The starting design is a helical minibinder of 92 residues, modelled against NuoE, a subunit of bacterial NADH-quinone oxidoreductase.

Target sequence: MIPETLRNELSEHCAHYPSRQVGLIYVLQKLQEHYGGWLPDEAIRQAADIVGVPEPEVEGVATFYNWFFREPVGKTIIACCDSISCYLCGCEAVIDRLKNRLGIEIGQTTPDGQFTLLPVVCLGNCDRAPSILVGDTLYERVTPEMVDEILARHSREAKEGRP

Starting design: GGMSKIKELRKLTEELMEEVKNVKHISQRMRIMLEEIRRLTAGAMSESDAILALGFIYVLEEYFEKKGEKKIVKILEKMANVGMEILEELQN

In silico complex, binder last:
């Protein structure tokens, strides 16, 4: 359920955008923020009603873009690039260290709900690669050795990230 | 045409990223959104790319307006105008 004031705000903003498709992106992002970083079935129905499009269209948009999460995510998102173009910059080793220390694969959330590994297309310039974004903090020129220090800094429950 | 406007949007995006360096705190979601806009403007843009970029630009505009970042808001407004021109051209 969302407050009537939020619903009205979203409807008014949607009317100002150049198309319903642009409005749907805005509404989904705001609903995702409201529900703590993900879109429950309720949010899909709300977006459809607010924007005036069928629910299957909303579902299609919500699953097409990597930005929308249909399941709960961890308290801290670790955004890392796993594309082939980032491979030559050394990100594979950094990602492998992250997987090992967290005990999860890309796209998964740690069992304690603290971290989600999110694949992104790019985080920065090649001259500052490899880069990862941990919560609100951007780390550049990351080495596998730095991963342990970074995870310790961002976890009060550091024992979940230790071997 | 469209190539000229994509280059203009790319230049504005680089200007935006430079100004954002001076902001003390940016939430993770907004940071990732900024980087996605950079990716979307780095090459050719499909209609769906333009729709996504515009949606993100409007979300960021609201975010930085609430933070009182007037120069960043002005850049985002210019990006929205160019993005709308790109979207209109792609739809015709």
């Amino acid at each position: 359920m969302i407050p009537e004031t939020l619903r009205n705000e979203l409807s008014e903003h949607c009317a100002h955008y150049p198309s319903r498709q642009v409005g749907l992106i805005y509404v989904l992002q705001k609903l995702q923020e409201h529900y703590g970083g993900w879109l429950p079935d309720e949010a899909i129905r709300q977006a459809a009603d607010i924007v005036g499009v069928p629910e299957p269209e909303v579902e299609g948009v919500a699953t097409f873009y990597n930005w929308f999460f249909r399941e709960p995510v961890g308290k801290t998102i670790i955004a890392c690039c796993d594309s082939i173009s980032c491979y030559l910059c050394g990100c594979e080793a950094v990602i492998d260290r992250l997987k090992n220390r967290l005990g999860i694969e890309i796209g998964q959330t740690t069992p304690d709900g603290q971290f989600t590994l999110l694949p992104v297309v790019c985080l920065g310039n090649c001259d500052r690669a490899p880069s990862i974004l941990v919560g609100d903090t951007l780390y550049e020129r990351v080495t596998p050795e730095m991963v342990d220090e970074i995870l310790a800094r961002h976890s009060r429950e550091a024992k979940e990230g230790r071997p | 045409g469209g190539m000229s406007k994509i280059k203009e949007l790319r230049k504005l995006t680089e200007e935006l990223m430079e100004e954002v360096k001076n902001v003390k705190h940016i939430s993770q979601r907004m940071r990732i959104m900024l980087e996605e806009i950079r990716r979307l403007t780095a090459g050719a843009m499909s209609e769906s790319d333009a729709i996504l970029a515009l949606g993100f630009i409007y979300v960021l505009e609201e975010y930085f307006e609430k933070k009182g970042e007037k120069k960043i808001v002005k850049i985002l407004e210019k990006m929205a105008n160019v993005g709308m021109e790109i979207l209109e051209e792609l739809q015709n």

The binder's second and third helices form most of the interface. On helix 2, Gln28 hydrogen-bonds to the target's backbone, while Ile32 sits in a hydrophobic patch around target Trp67. Helix 3 lays Ile51, Leu52, Leu54, Phe56, Tyr58 and Val59 across a surface that includes the target's Val22, Ile25, Tyr26 and Tyr65. All structures and outcomes here are computed predictions, with no experiment behind them.

Each round edits the parent sequence, meaning the best design so far, and is compared with it.

Round 1 tries S48D on helix 3, where the serine grazes target Tyr65. Predicted binding is unchanged. The aspartate finds no lasting partner, which suggests this side chain is too peripheral to matter much. Ser48 stays.

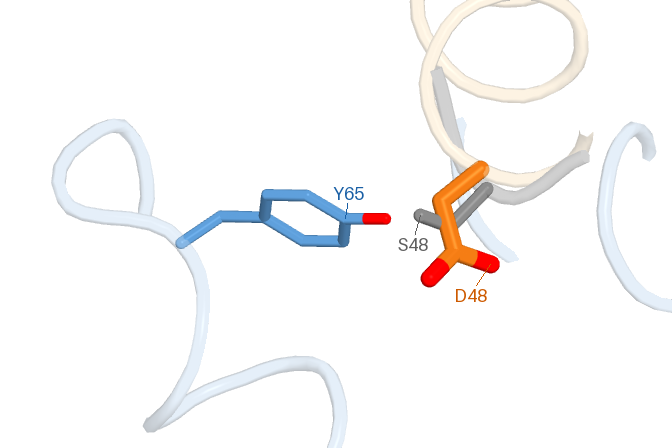
S48D beside target Tyr65, with the old side chain in gray, the new one in orange and target residues in blue. These views use one predicted model apiece and draw its polar contacts as dashes; the discussion ignores those that don't recur across predictions.

In round 2, I32M replaces the isoleucine resting against the target's Trp67, Ala79 and Leu133. The swap improves predicted binding and enters the parent sequence. Methionine keeps target Trp67 and trades the other partners for Val120. Elsewhere, binder Glu36 and Phe56 both pick up target Tyr65, the glutamate with a hydrogen bond. A flexible, unbranched side chain may let the surrounding interface settle more comfortably.

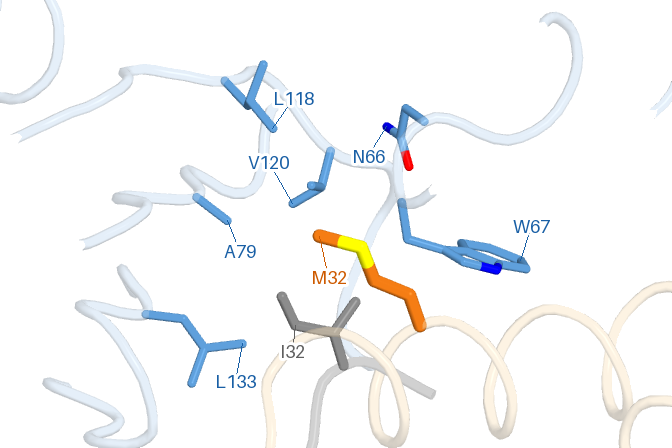
I32M among target Asn66, Trp67, Ala79, Leu118, Val120 and Leu133.

Round 3 makes L52Y, at a helix 3 leucine touching target Ile25 and Tyr65. Predicted binding holds steady, so the leucine remains. Tyrosine meets target Ile25 and Val61, while binder Glu36 loses its hydrogen bond to target Tyr65. The ring seems to exchange contacts without a net gain.

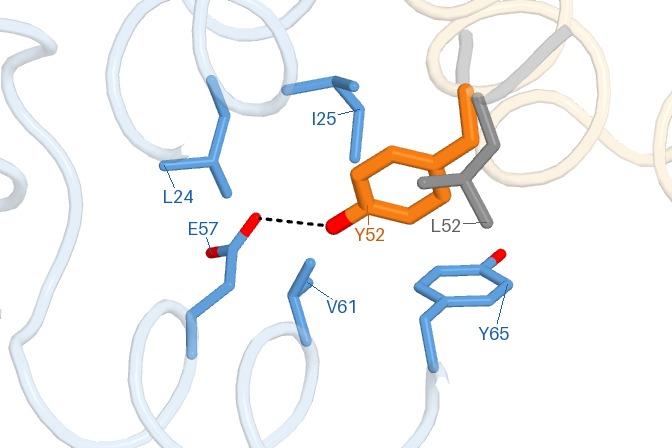
L52Y with target Leu24, Ile25, Glu57, Val61 and Tyr65.

Round 4 moves to a binder loop with I26V, shortening a residue that just brushes target Asp136. There is no real change in predicted binding, and the swap is set aside. Valine makes the same glancing contact, so the missing methyl group was probably doing little.

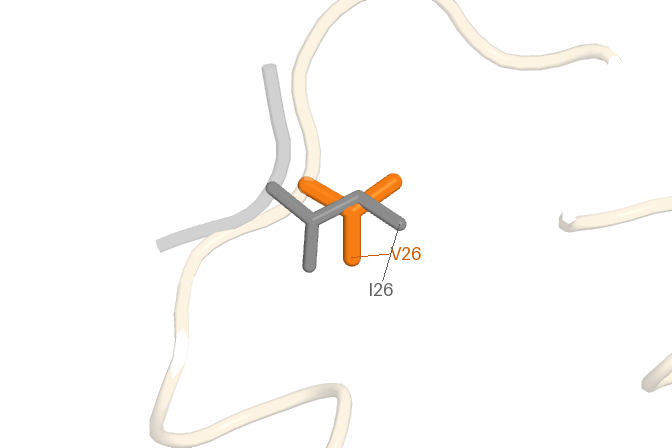
I26V, with no target residue near enough to be shown.

The swap in round 5 is E35D, on helix 2, where the glutamate skims the target's Cys122, Leu123 and Gly124. Predicted binding stays level, and the parent sequence stands. Aspartate keeps the charge but makes no stable contact. Apparently there was little to lose by shortening this acid.

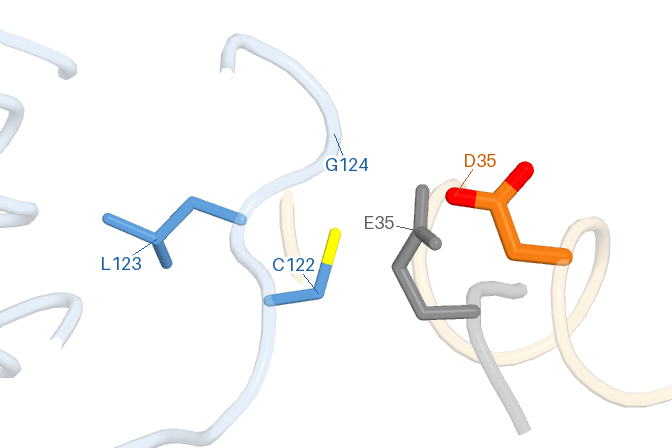
E35D near target Cys122, Leu123 and Gly124.

Round 6 tests Y58M, removing a helix 3 ring that leans on target Tyr17 and Val22. This leaves predicted binding where it was, and Tyr58 is retained. Methionine lies against the target's His13, Tyr17 and Tyr26, and binder Met84 on helix 4 also reaches that Tyr17. The new packing plausibly makes up for the lost ring.

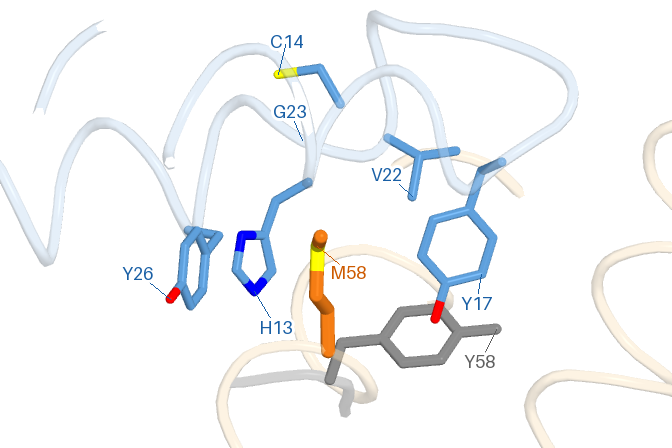
Y58M amid target His13, Cys14, Tyr17, Val22, Gly23 and Tyr26.

In round 7, E62F replaces a helix 3 glutamate that hydrogen-bonds to target Tyr26 and forms a salt bridge with target Lys30. Predicted binding is unchanged, so the glutamate stays. Phenylalanine can make neither bond, but it nestles against target His13 and Tyr26, and binder Lys66 is no longer close to the like-charged target Lys30. These gains and losses may roughly cancel.

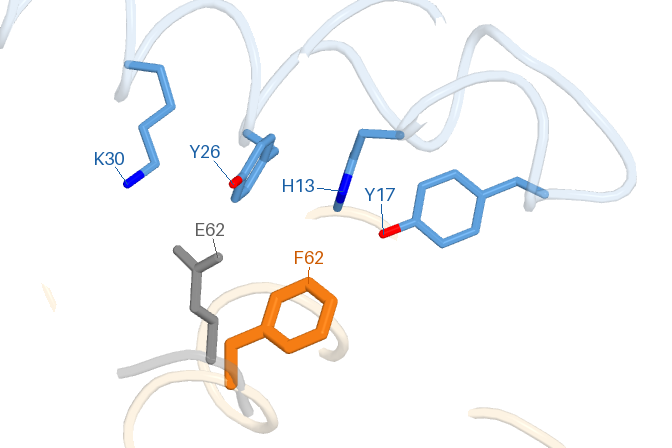
E62F with target His13, Tyr17, Tyr26 and Lys30.

Round 8 combines E35M and L52I. Binder Glu35 has only a light touch on the target's Leu123 loop, while binder Leu52 contacts target Ile25 and Tyr65. Together the swaps leave predicted binding about the same, and neither is kept. Met35 settles against target Leu123 and Ile52 preserves the leucine's partners, but binder Glu36 and Phe56 let go of target Tyr65. One swap could be masking the other, though the pair alone cannot show that.

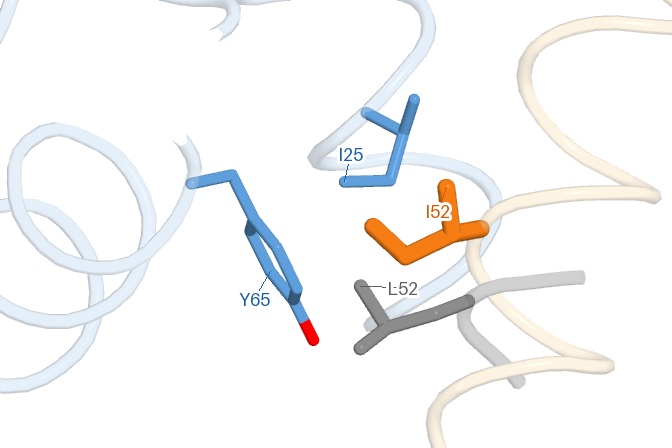
L52I beside target Ile25 and Tyr65.

Round 9 applies E35Y alone, to the same glutamate at the fringe of the target's Leu123 loop. Predicted binding is improved, and Tyr35 joins Met32 in the parent sequence. The ring rests on target Leu123, binder Gln28 gains a hydrogen bond to the backbone of target Gly135, and binder Glu36 loses target Tyr65. Those changes also appeared in round 8, so merely reaching the leucine is not the whole explanation. A broad, rigid ring may cover it better, or it may matter that binder Phe56 keeps hold of target Tyr65 this time.

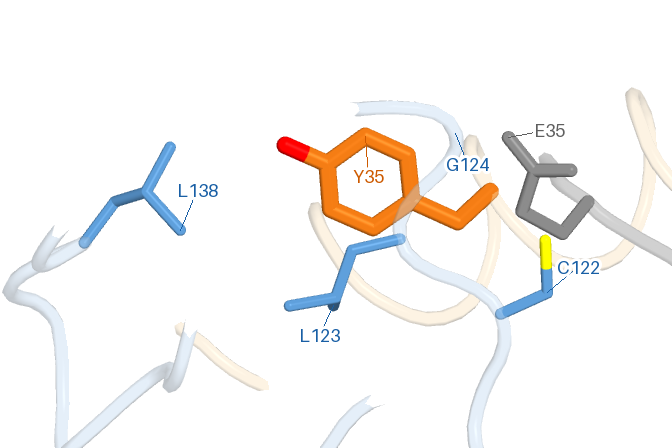
E35Y with target Cys122, Leu123, Gly124 and Leu138.

Round 10 pairs R39W with K66H. In the parent sequence, Arg39 on helix 2 has no regular partner, while Lys66 on helix 3 forms a salt bridge with target Glu9 but sits near target Lys30. The pair makes no appreciable difference to predicted binding and is dropped. Tryptophan reaches target Val121, and binder Tyr35 adds a hydrogen bond to the backbone of target Leu123. Histidine gives up both the attraction and the repulsion, so the overall trade may simply be even.

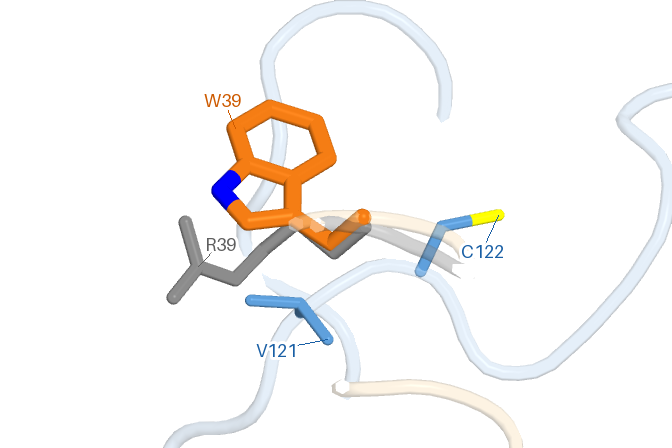
R39W near target Val121 and Cys122.

Round 11 puts R29D and L40M into helix 2. Arg29 only skirts the target's Gln29, Gln32, Gly37 and Trp67, and Leu40 has no consistent contact. Predicted binding improves, and both swaps are carried forward. Binder Asp29 hydrogen-bonds to target Gln29 and tucks against target Trp67. Binder Met32 adds target Asn66, and binder Glu36 meets target Tyr65 and Trp67, although binder Ser48 loses contacts it had acquired. Since Met40 still does not engage the target, the short aspartate's fit is a tempting explanation, but neither swap is tested alone, so the credit belongs to the pair.

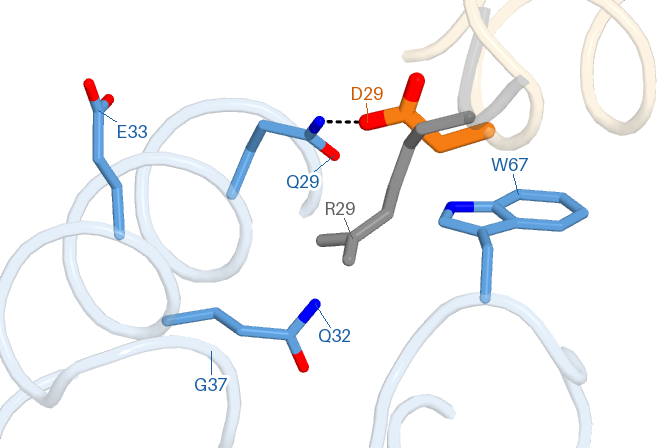
R29D among target Gln29, Gln32, Glu33, Gly37 and Trp67.

In round 12, E36Y changes the helix 2 glutamate now lying against target Tyr65 and Trp67. Predicted binding comes out much the same, and Glu36 stays. Tyrosine spreads over the target's Phe64, Tyr65 and Val121 and hydrogen-bonds to the backbone of its Asn66. Meanwhile, binder Glu62 loses its salt bridge to target Lys30, which may offset the richer local fit.

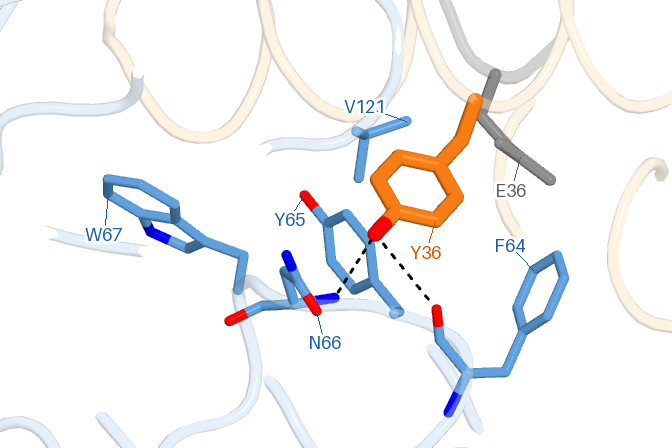
E36Y with target Phe64, Tyr65, Asn66, Trp67 and Val121.

Round 13 tries Q28M. This helix 2 glutamine hydrogen-bonds to the backbone of target Ile77 and Gly135 and touches target Leu133. Predicted binding is unchanged, as is the parent sequence. Methionine gives up those bonds and sits among the target's Trp67, Ile77, Ala79, Leu118 and Leu133, while binder His25 loses its hydrogen bond to target Asp136. Hydrophobic burial appears to be worth about as much as the polar network it replaces.

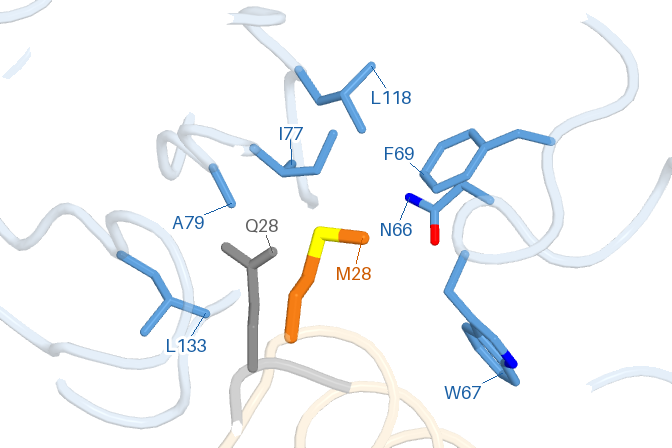
Q28M amid target Asn66, Trp67, Phe69, Ile77, Ala79, Leu118 and Leu133.

Round 14 makes L54F, at a helix 3 leucine seated on target Val22. Predicted binding is reduced, so the leucine remains. Phenylalanine keeps that partner and adds target Pro18, but helix 2 contacts shift. Binder Asp29 leaves target Trp67 and approaches the like-charged target Glu33, while binder Met32 and Glu36 lose target Asn66 and Tyr65, respectively. The bulkier ring may nudge the whole binder into a less favorable position.

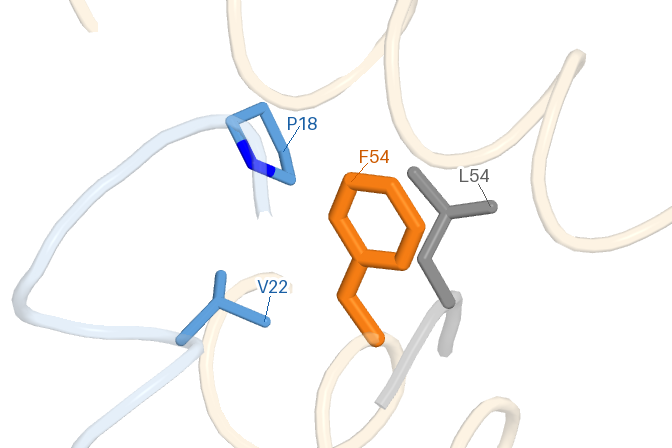
L54F beside target Pro18 and Val22.

In round 15, I51V trims a helix 3 isoleucine that contacts target Gln21 and Val22. Predicted binding holds level, and the swap is not adopted. Valine reaches both partners, which suggests the smaller branched side chain is enough here.

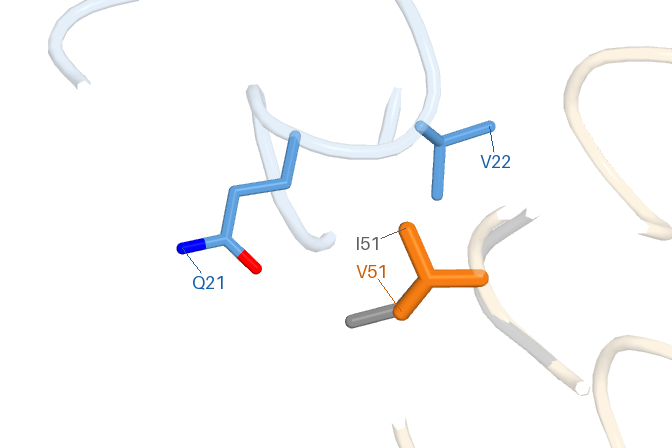
I51V beside target Gln21 and Val22.

The best design overall comes from round 11 and carries R29D, I32M, E35Y and L40M. Its predicted binding is greatly improved over the start, and its interface is modelled with confidence.

Final design: GGMSKIKELRKLTEELMEEVKNVKHISQDMRMMLYEIRRMTAGAMSESDAILALGFIYVLEEYFEKKGEKKIVKILEKMANVGMEILEELQN

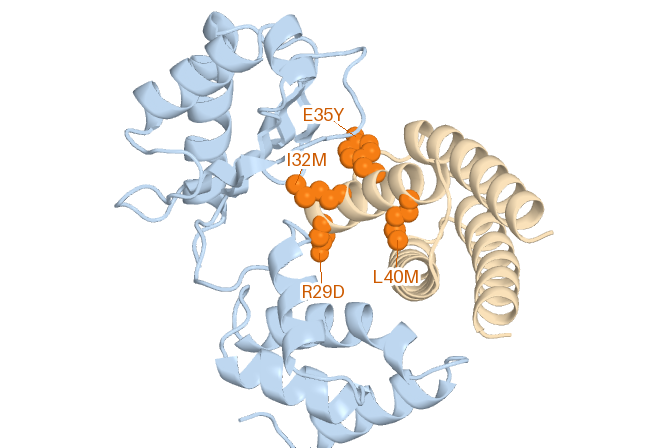
The final complex, with the target in pale blue, the binder in pale orange and the side chains changed by R29D, I32M, E35Y and L40M as orange spheres.

What does NuoE want from a binder? On helix 2, the predictions favor a flexible methionine at position 32, against target Trp67 and Leu133, and a tyrosine at 35, over target Leu123. They also favor aspartate at 29, bonded to target Gln29, though only seen alongside methionine at 40. Position 28 accepts either a glutamine that bonds to the target's backbone or a methionine that fills the neighboring hydrophobic patch.

On helix 3, the modelled interface rests on hydrophobic side chains at 51, 52, 54, 56, 58 and 59, covering the target's Val22, Ile25, Tyr26 and Tyr65. Positions 51, 52 and 58 tolerate some reshaping, and 62 takes either glutamate or phenylalanine. The predictions argue against enlarging binder Leu54 to phenylalanine, and against judging a bigger side chain by its own new contacts without checking what the rest of the interface gives up.